# Fitting a helical minibinder to an XRE family regulator

A surface that mixes exposed hydrophobic side chains with polar and charged groups poses a chemical problem: a binder must cover the first without stranding the others away from water or a bonding partner. The site considered here, on an XRE family transcriptional regulator from Betaproteobacteria, is such a surface.

Target sequence: MSPFSHSLHSLRVRHGLRQVELAKLIGYEQSYISALEVGLKGPPTDEFLERVSAAMALTDAEKDGLRTAALASQRKLVIEPDAPPDIYWLLSDLRDEVEHLTPLQVRMIRDVLALRGTMHESREPVRRLKRRTSMEAPM

Starting minibinder, 91 residues: SDEIQKKFNKFLEIIFEILAKEDVTKEELKKLKKKIKKVKKEIYKYYKKAIKKAEEEGYEYYYYLKEYYKIMFYELEEHMLLVEEKIEELE

A model of the two together, with the target as the first chain:
């Protein structure tokens, strides 16, 4: 389930709206809301995001979160042909392991990627080290 | 896996088509209602299985799959209500 699909569903439910009620408020078909929430359809238009934000009176933070979730929901990662070979190998490894990563491994990889700003300051202590997690978060 | 997701998406598209028909019959809607009930029971079984696999194997994939089956179940509840409302409109 994509970040956008989850965010749209969660916001709608928190605001006490049925899919048909949200659809009516923003001028869309209920079937389109359904398709977005299950990921049958890809990322929405900017107009859709604006109408949802207005209809639910979203704060700027909530609106930015929804837009970020929409960007994160792109299923294709396109790299430039001149990307370094190590980037190709990284993506290959990720593709092979994606369904077997644990929540801890996913968090650690994301934390490593967040170190970019501190790694450029090689003579100073790293300020954005990987966060130590106490345990997995099973449901 | 992807097969269950593909089958659900195809069924959801069928629901969209039937609910959009201007000449839909009450019999068609009652048949759809029964099918939705059946698929809800199947989705609930897959949901419970995904919970168990997430607990046993701990892979992020099974945590997301569990959430997807939960959303599928609620999608079918939303459409069940629409089907029932449409049946009432034809009475």
């Amino acid at each position: 389930m994509s970040p956008f699909s989850h965010s749209l569903h969660s916001l709608r439910v928190r605001h006490g709206l049925r899919q048909v009620e949200l659809a009516k408020l923003i001028g869309y078909e209920q079937s389109y809301i359904s398709a977005l929430e299950v990921g049958l359809k890809g990322p929405p238009t900017d107009e859709f995001l604006e109408r949802v934000s207005a209809a639910m009176a979203l704060t700027d933070a909530e609106k930015d979160g929804l837009r970020t979730a929409a960007l994160a929901s792109q299923r294709k990662l396109v790299i430039e042909p001149d990307a370094p070979p190590d980037i190709y190998w990284l993506l290959s490894d990720l593709r092979d392991e994606v369904e077997h990563l644990t929540p801890l491994q996913v968090r650690m990889i994301r934390d490593v990627l967040a170190l970019r700003g501190t790694m450029h300051e090689s003579r100073e202590p790293v300020r954005r080290l990987k966060r130590r997690t106490s345990m997995e978060a099973p449901m | 896996s992807d097969e269950i997701q593909k089958k659900f998406n195809k069924f959801l598209e069928i629901i969209f088509e039937i609910l959009a028909k201007e000449d839909v019959t009450k019999e068609e809607l009652k048949k759809l209602k029964k099918k939705i009930k059946k698929v809800k029971k199947e989705i609930y079984k897959y949901y419970k299985k995904a919970i168990k696999k997430a607990e046993e194997e701990g892979y992020e994939y099974y945590y997301y799959l569990k959430e997807y089956y939960k959303i599928m179940f609620y999608e079918l509840e939303e459409h069940m209500l629409l089907v029932e409302e449409k049946i009432e409109e034809l009475e």

All structures and binding effects here are computed predictions, not laboratory measurements. Each round makes replacements in the parent, the best binder so far, and is judged against it.

## The helix 1 face and the ends of helix 3

Round 1 changes E to R at position 13, where the binder's glutamate rests against target L40. The result is a large predicted loss. No reliable bound arrangement emerges, so contacts cannot explain it, although the charge reversal is a plausible cause.

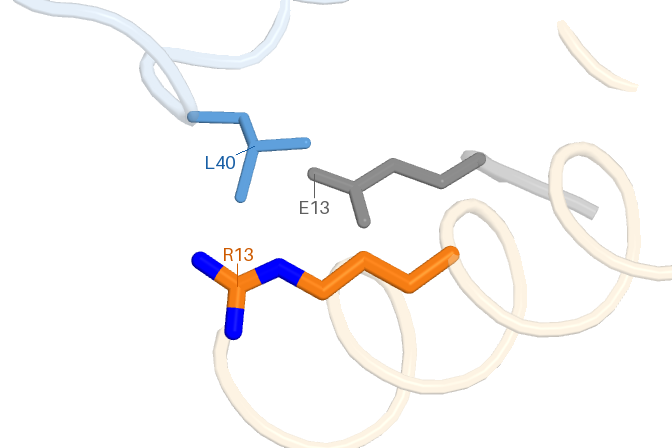
E to R at position 13 beside target L40, with the old side chain gray, the new one orange and the target blue. Here and below, any dashes link polar atoms that lie close in one sampled model; the text counts only contacts that most of the models share.

Round 2 combines N to I at position 9 with Y to E at position 61. Binder N9 touches target L40, while Y61 has no steady partner. The variant is inferior by the score. I9 meets target V38, E61 meets target P103, and binder E13 leaves target L40. This round alone cannot assign the blame.

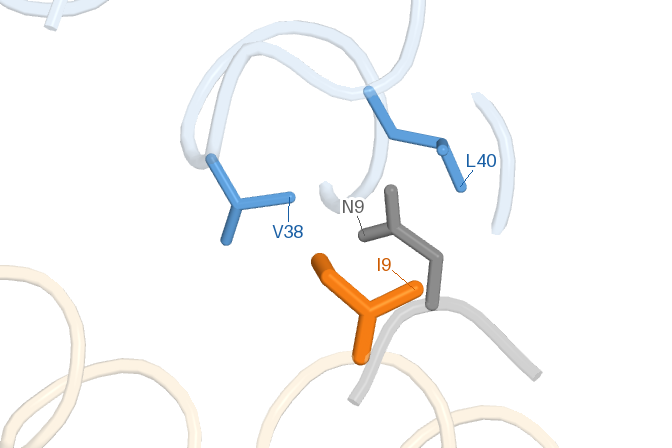
N to I at position 9, with target V38 and L40.

In round 3, E to Y at position 85 replaces a glutamate that forms a salt bridge with target R18. This is expected to hurt greatly, and the binder can no longer be placed with confidence. The bulky ring, the lost charge or both may be responsible.

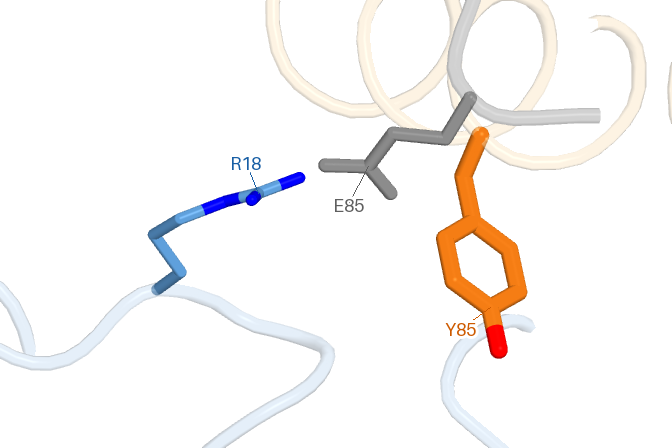
E to Y at position 85 near target R18, with the variant laid onto the parent's pose.

## The central contacts and their flanks

Round 4 makes I to D at position 71 and E to D at position 75. Binder I71 lies against target M1 and H9. Binder E75 hydrogen-bonds to target Q19 and S34, touches target V38 and sits near target E37. The pair is far inferior by the score and yields no dependable complex. Lost hydrophobic contact and extra negative charge near the target's glutamate could both contribute.

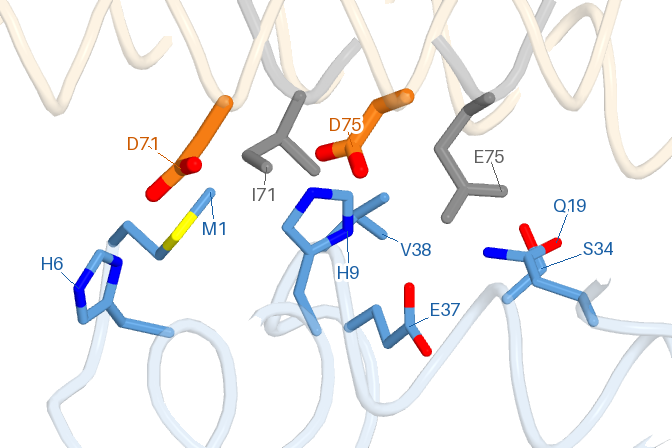
I to D at position 71 and E to D at position 75, with target residues including M1, H9, S34 and E37.

Round 5 pairs F to D at position 16 with E to S at position 85. The phenylalanine covers target S31 and S34, and the glutamate pairs with target R18. A large predicted loss follows, leaving the binding geometry uncertain. Aspartate is probably a poor substitute for a broad ring lying on a helix, but its effect is not isolated.

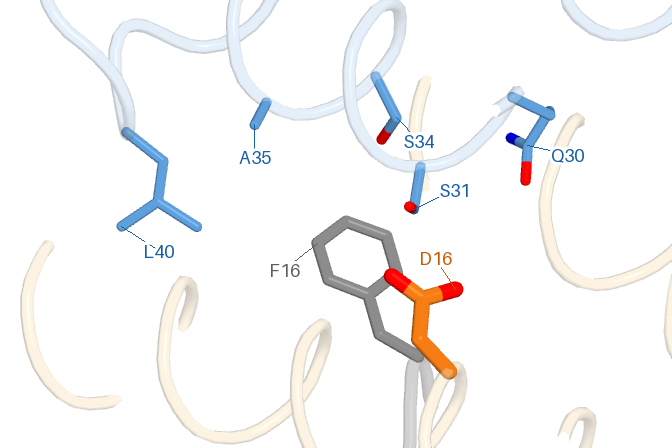
F to D at position 16 near target S31, S34 and A35, with the variant laid onto the parent's pose.

## Along helix 3

Round 6 changes Y to S at position 68, whose ring contacts target M1. This is a predicted gain, and the variant becomes the parent. S68 keeps that contact and adds a hydrogen bond to target H6. Binder Y64, M72 and F16 also gain contacts with target H6, M1 and A35, respectively. The smaller side chain probably lets its neighbors settle closer while placing a hydroxyl within reach of the histidine.

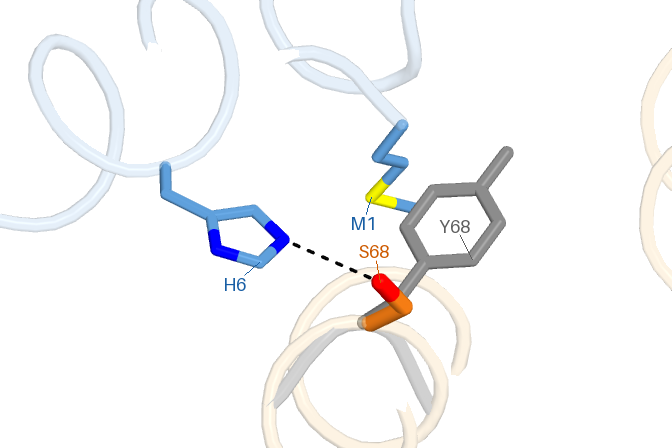
Y to S at position 68 with target M1 and H6, the old binder laid onto the new pose.

Round 7 tries E to M at position 85, again replacing the partner of target R18. The variant scores as far inferior, with no trustworthy placement on the target. Like tyrosine, methionine offers bulk without a complementary charge, which may sit poorly beside arginine.

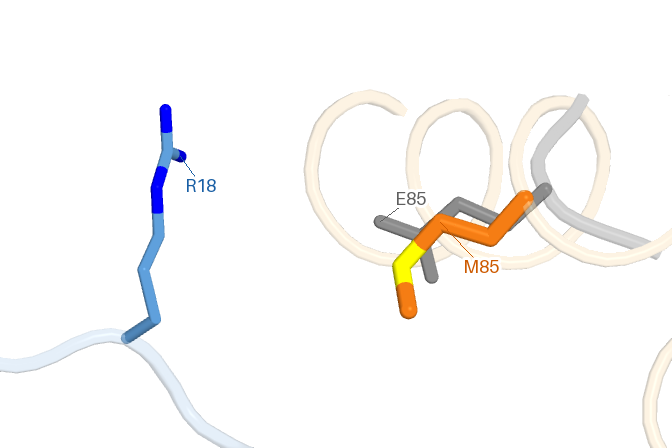
E to M at position 85, with target R18.

Round 8 makes Y to N at position 63 and F to Y at position 73, neither of which steadily touches the target. Together they are expected to help, and both are carried forward. The new residues make no steady target contact either, while binder F16 leaves target A35 and binder E60 loses a salt bridge to target R110. The contacts do not explain this gain.

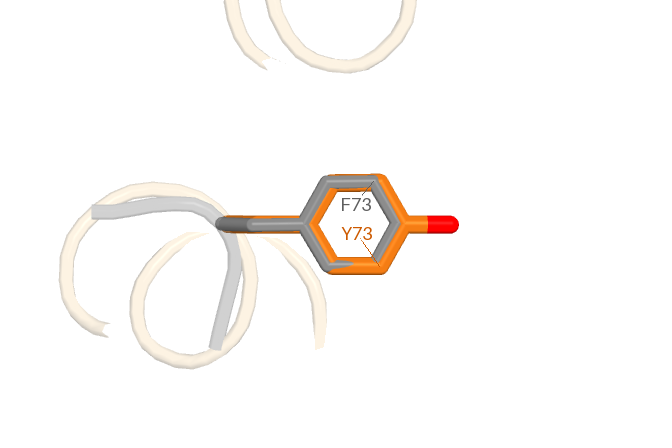
F to Y at position 73, with no target residue close enough to draw.

Round 9 combines I to K at position 51, a helix 2 site without a steady target partner, and E to N at position 75, which contacts target Q19, S34 and V38 near target E37. The variant is superior by the score and becomes the parent. N75 hydrogen-bonds to both the backbone and side chain of target S34 and still touches target V38. Binder F16 regains target A35 and binder E78 regains a salt bridge to target R12, though some other contacts fade. A neutral amide plausibly preserves hydrogen bonding while relieving repulsion from target E37, but K51 may share the credit.

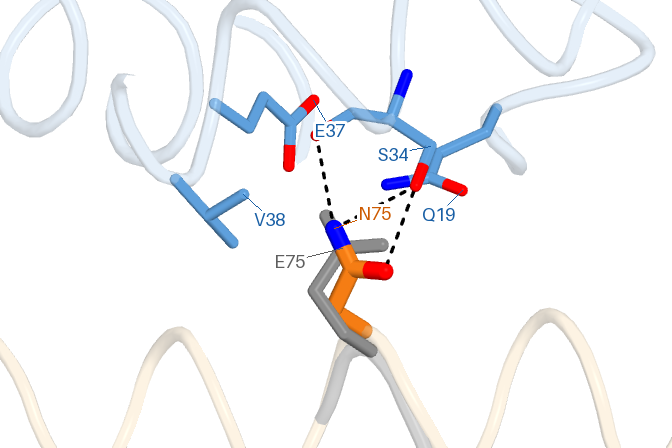
E to N at position 75, with target Q19, S34, E37 and V38.

Round 10 makes I to S at position 71 and E to D at position 78. The isoleucine contacts target M1, H6 and H9. The glutamate pairs with target R12, touches target R18 and hydrogen-bonds to the backbone of target Q19. The predicted loss is large. S71 keeps target M1 and bonds to the backbone of target E37 but leaves both histidines, and binder Y64 and S68 lose contacts with target H6. D78 keeps the salt bridge without the backbone bond. Both side chains may be too short for their roles.

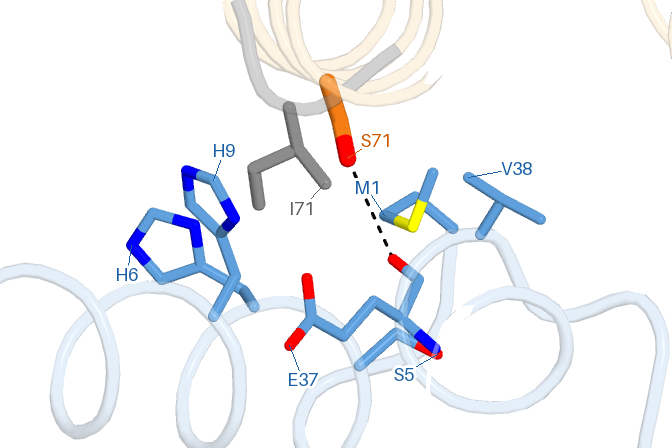
I to S at position 71, with target residues including M1, H6, H9 and E37.

Round 11 makes N to Y at position 63, restoring the starting residue at a site with no steady target contact. The prediction is essentially unchanged, so the parent keeps N63. Y63 finds no partner, although binder Y59 and E60 reach target L104 and R110, respectively. This indifference suggests that Y73 supplies the gain in round 8.

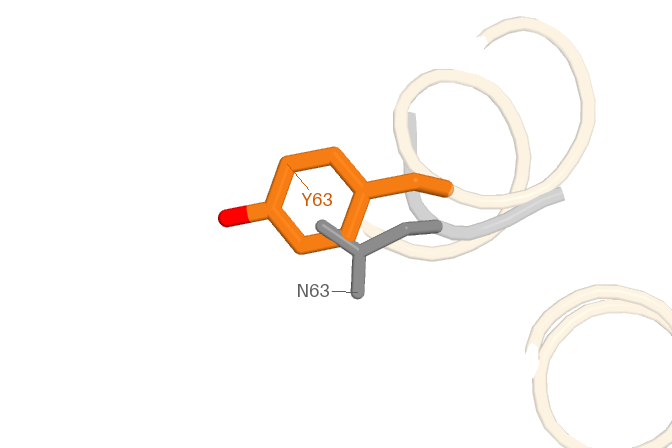
N to Y at position 63, with no target residue within drawing range.

## Helix 1 and the patch around target V38 and L40

Round 12 changes E to L at position 13, which now only grazes target L40. The effect is predicted to be neutral, and the parent stands. L13 rests against the target leucine, but this hydrophobic contact apparently adds little.

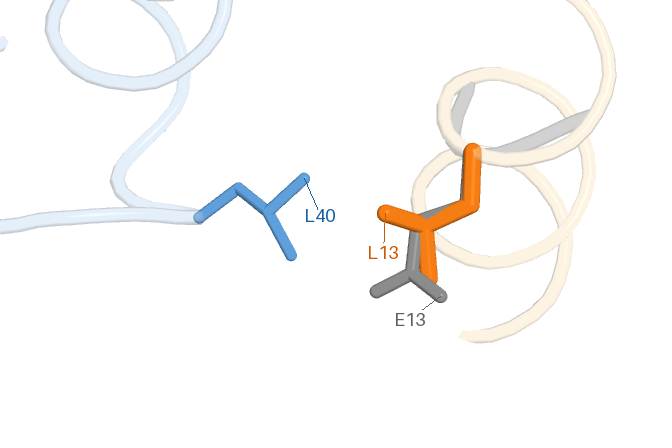
E to L at position 13, with target L40.

Round 13 tries L to N at position 12, where leucine lightly brushes target S34, V38 and L40. The replacement is expected to hurt badly. N12 hydrogen-bonds to target S34, binder H79 switches from target Q30 to that same serine, and binder F16 loses target A35. The leucine probably supports hydrophobic packing that a new hydrogen bond cannot replace.

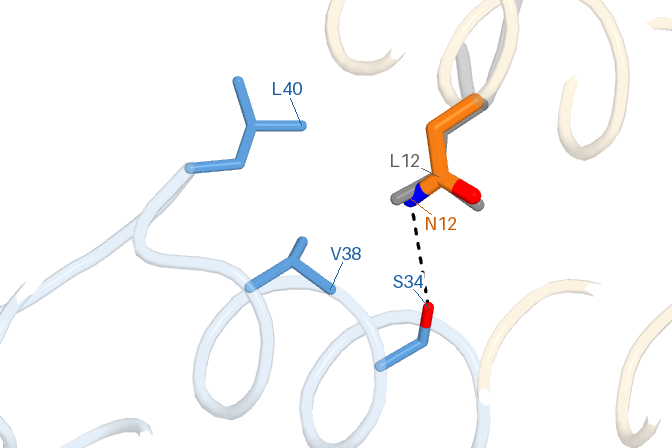
L to N at position 12, with target S34, V38 and L40.

Round 14 joins E to Y at position 13, at the fringe of target L40, with E to G at position 85, the partner of target R18. The variant scores about level with the parent and is not kept. Y13 lies against target L40, G85 has no steady contact, and binder H79 trades target Q30 for target S34. The salt bridge is thus dispensable in this variant. The tyrosine may compensate, this parent may be more tolerant, or the earlier losses may owe more to the incoming side chains.

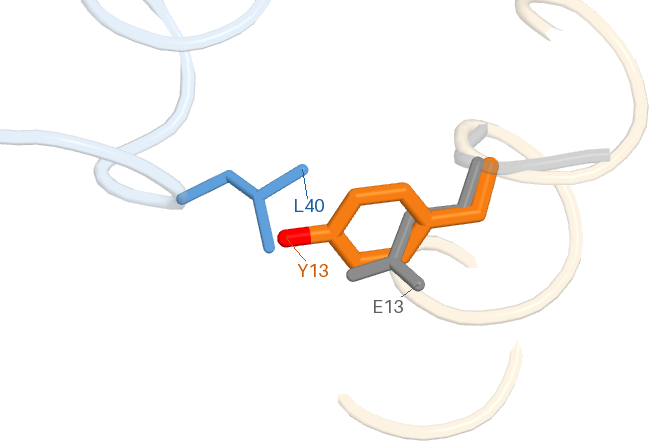
E to Y at position 13, with target L40.

Round 15 tests N to I at position 9 alone, where asparagine contacts target L40. Neither gain nor loss is predicted, and N9 stays. I9 holds the same contact, while binder Q5 loses its hydrogen bond to the backbone of target V38. Suspicion for round 2 therefore shifts toward binder E61, although the parents differ.

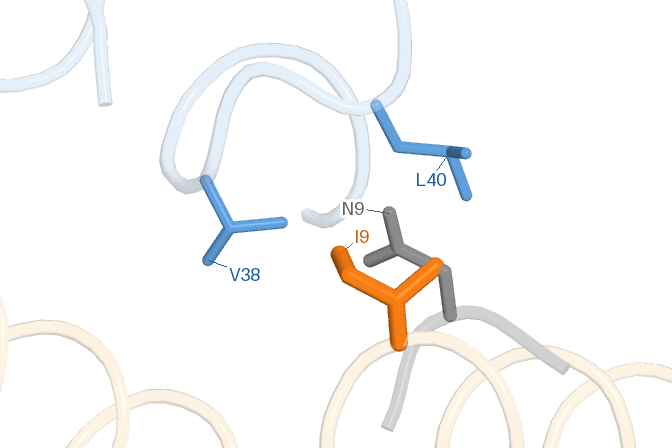
N to I at position 9, beside target V38 and L40.

Round 16 makes N to L at position 9, against target L40, and Y to A at position 74, which only skims target H9. The score is about the same, and neither replacement is retained. Both contacts persist, and binder Q5 again loses its backbone bond. Unless the effects cancel, neither original side chain appears essential.

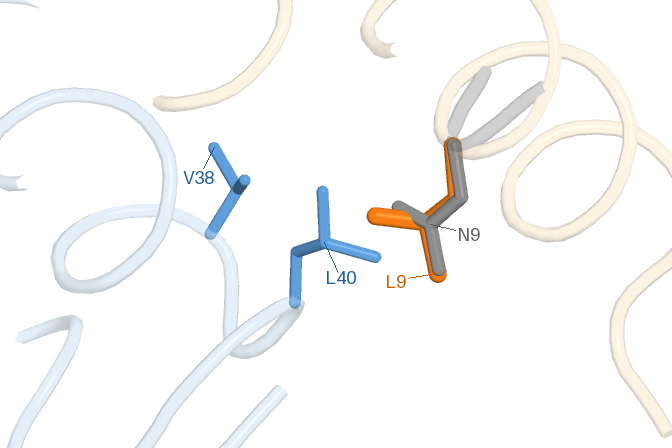
N to L at position 9, with target V38 and L40.

## The interface as a whole

The best design is the parent formed in round 9, far superior to the start by the score and with a confidently modelled interface. It carries K51, N63, S68, Y73 and N75.

Final sequence: SDEIQKKFNKFLEIIFEILAKEDVTKEELKKLKKKIKKVKKEIYKYYKKAKKKAEEEGYEYYNYLKESYKIMYYNLEEHMLLVEEKIEELE

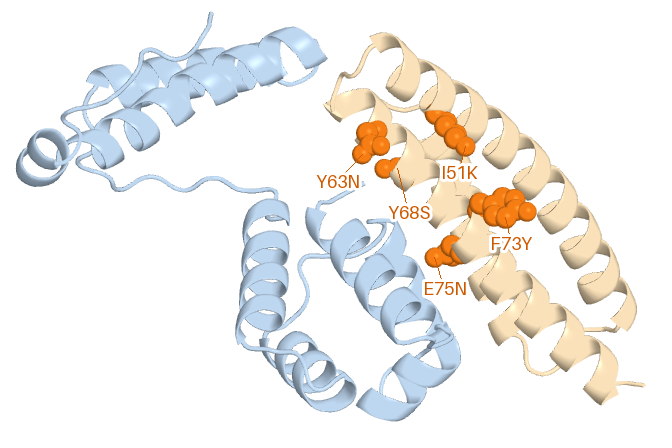
The final complex, with the target pale blue, the binder pale orange and side chains that differ from the start as orange spheres.

The predictions favor an interface carried mainly by binder helix 3. Around target M1, H6 and H9, they prefer a small hydrogen-bonding residue at position 68 beside a hydrophobic one at 71. Further along, they favor a neutral amide at 75 for target S34 and a full-length glutamate at 78 for target R12 and Q19. The evidence for 71, 75 and 78 comes from paired replacements, as does much of that for tyrosine at 73, away from the contacts.

On helix 1, the predictions favor keeping hydrophobic L12 and probably aromatic F16, while positions 9 and 13 accept hydrophobic residues without benefit. They argue against arginine at 13, asparagine at 12 and small polar residues at 71. At position 85, glutamate facing target R18 remains the safest predicted choice, and bulky uncharged side chains are disfavored.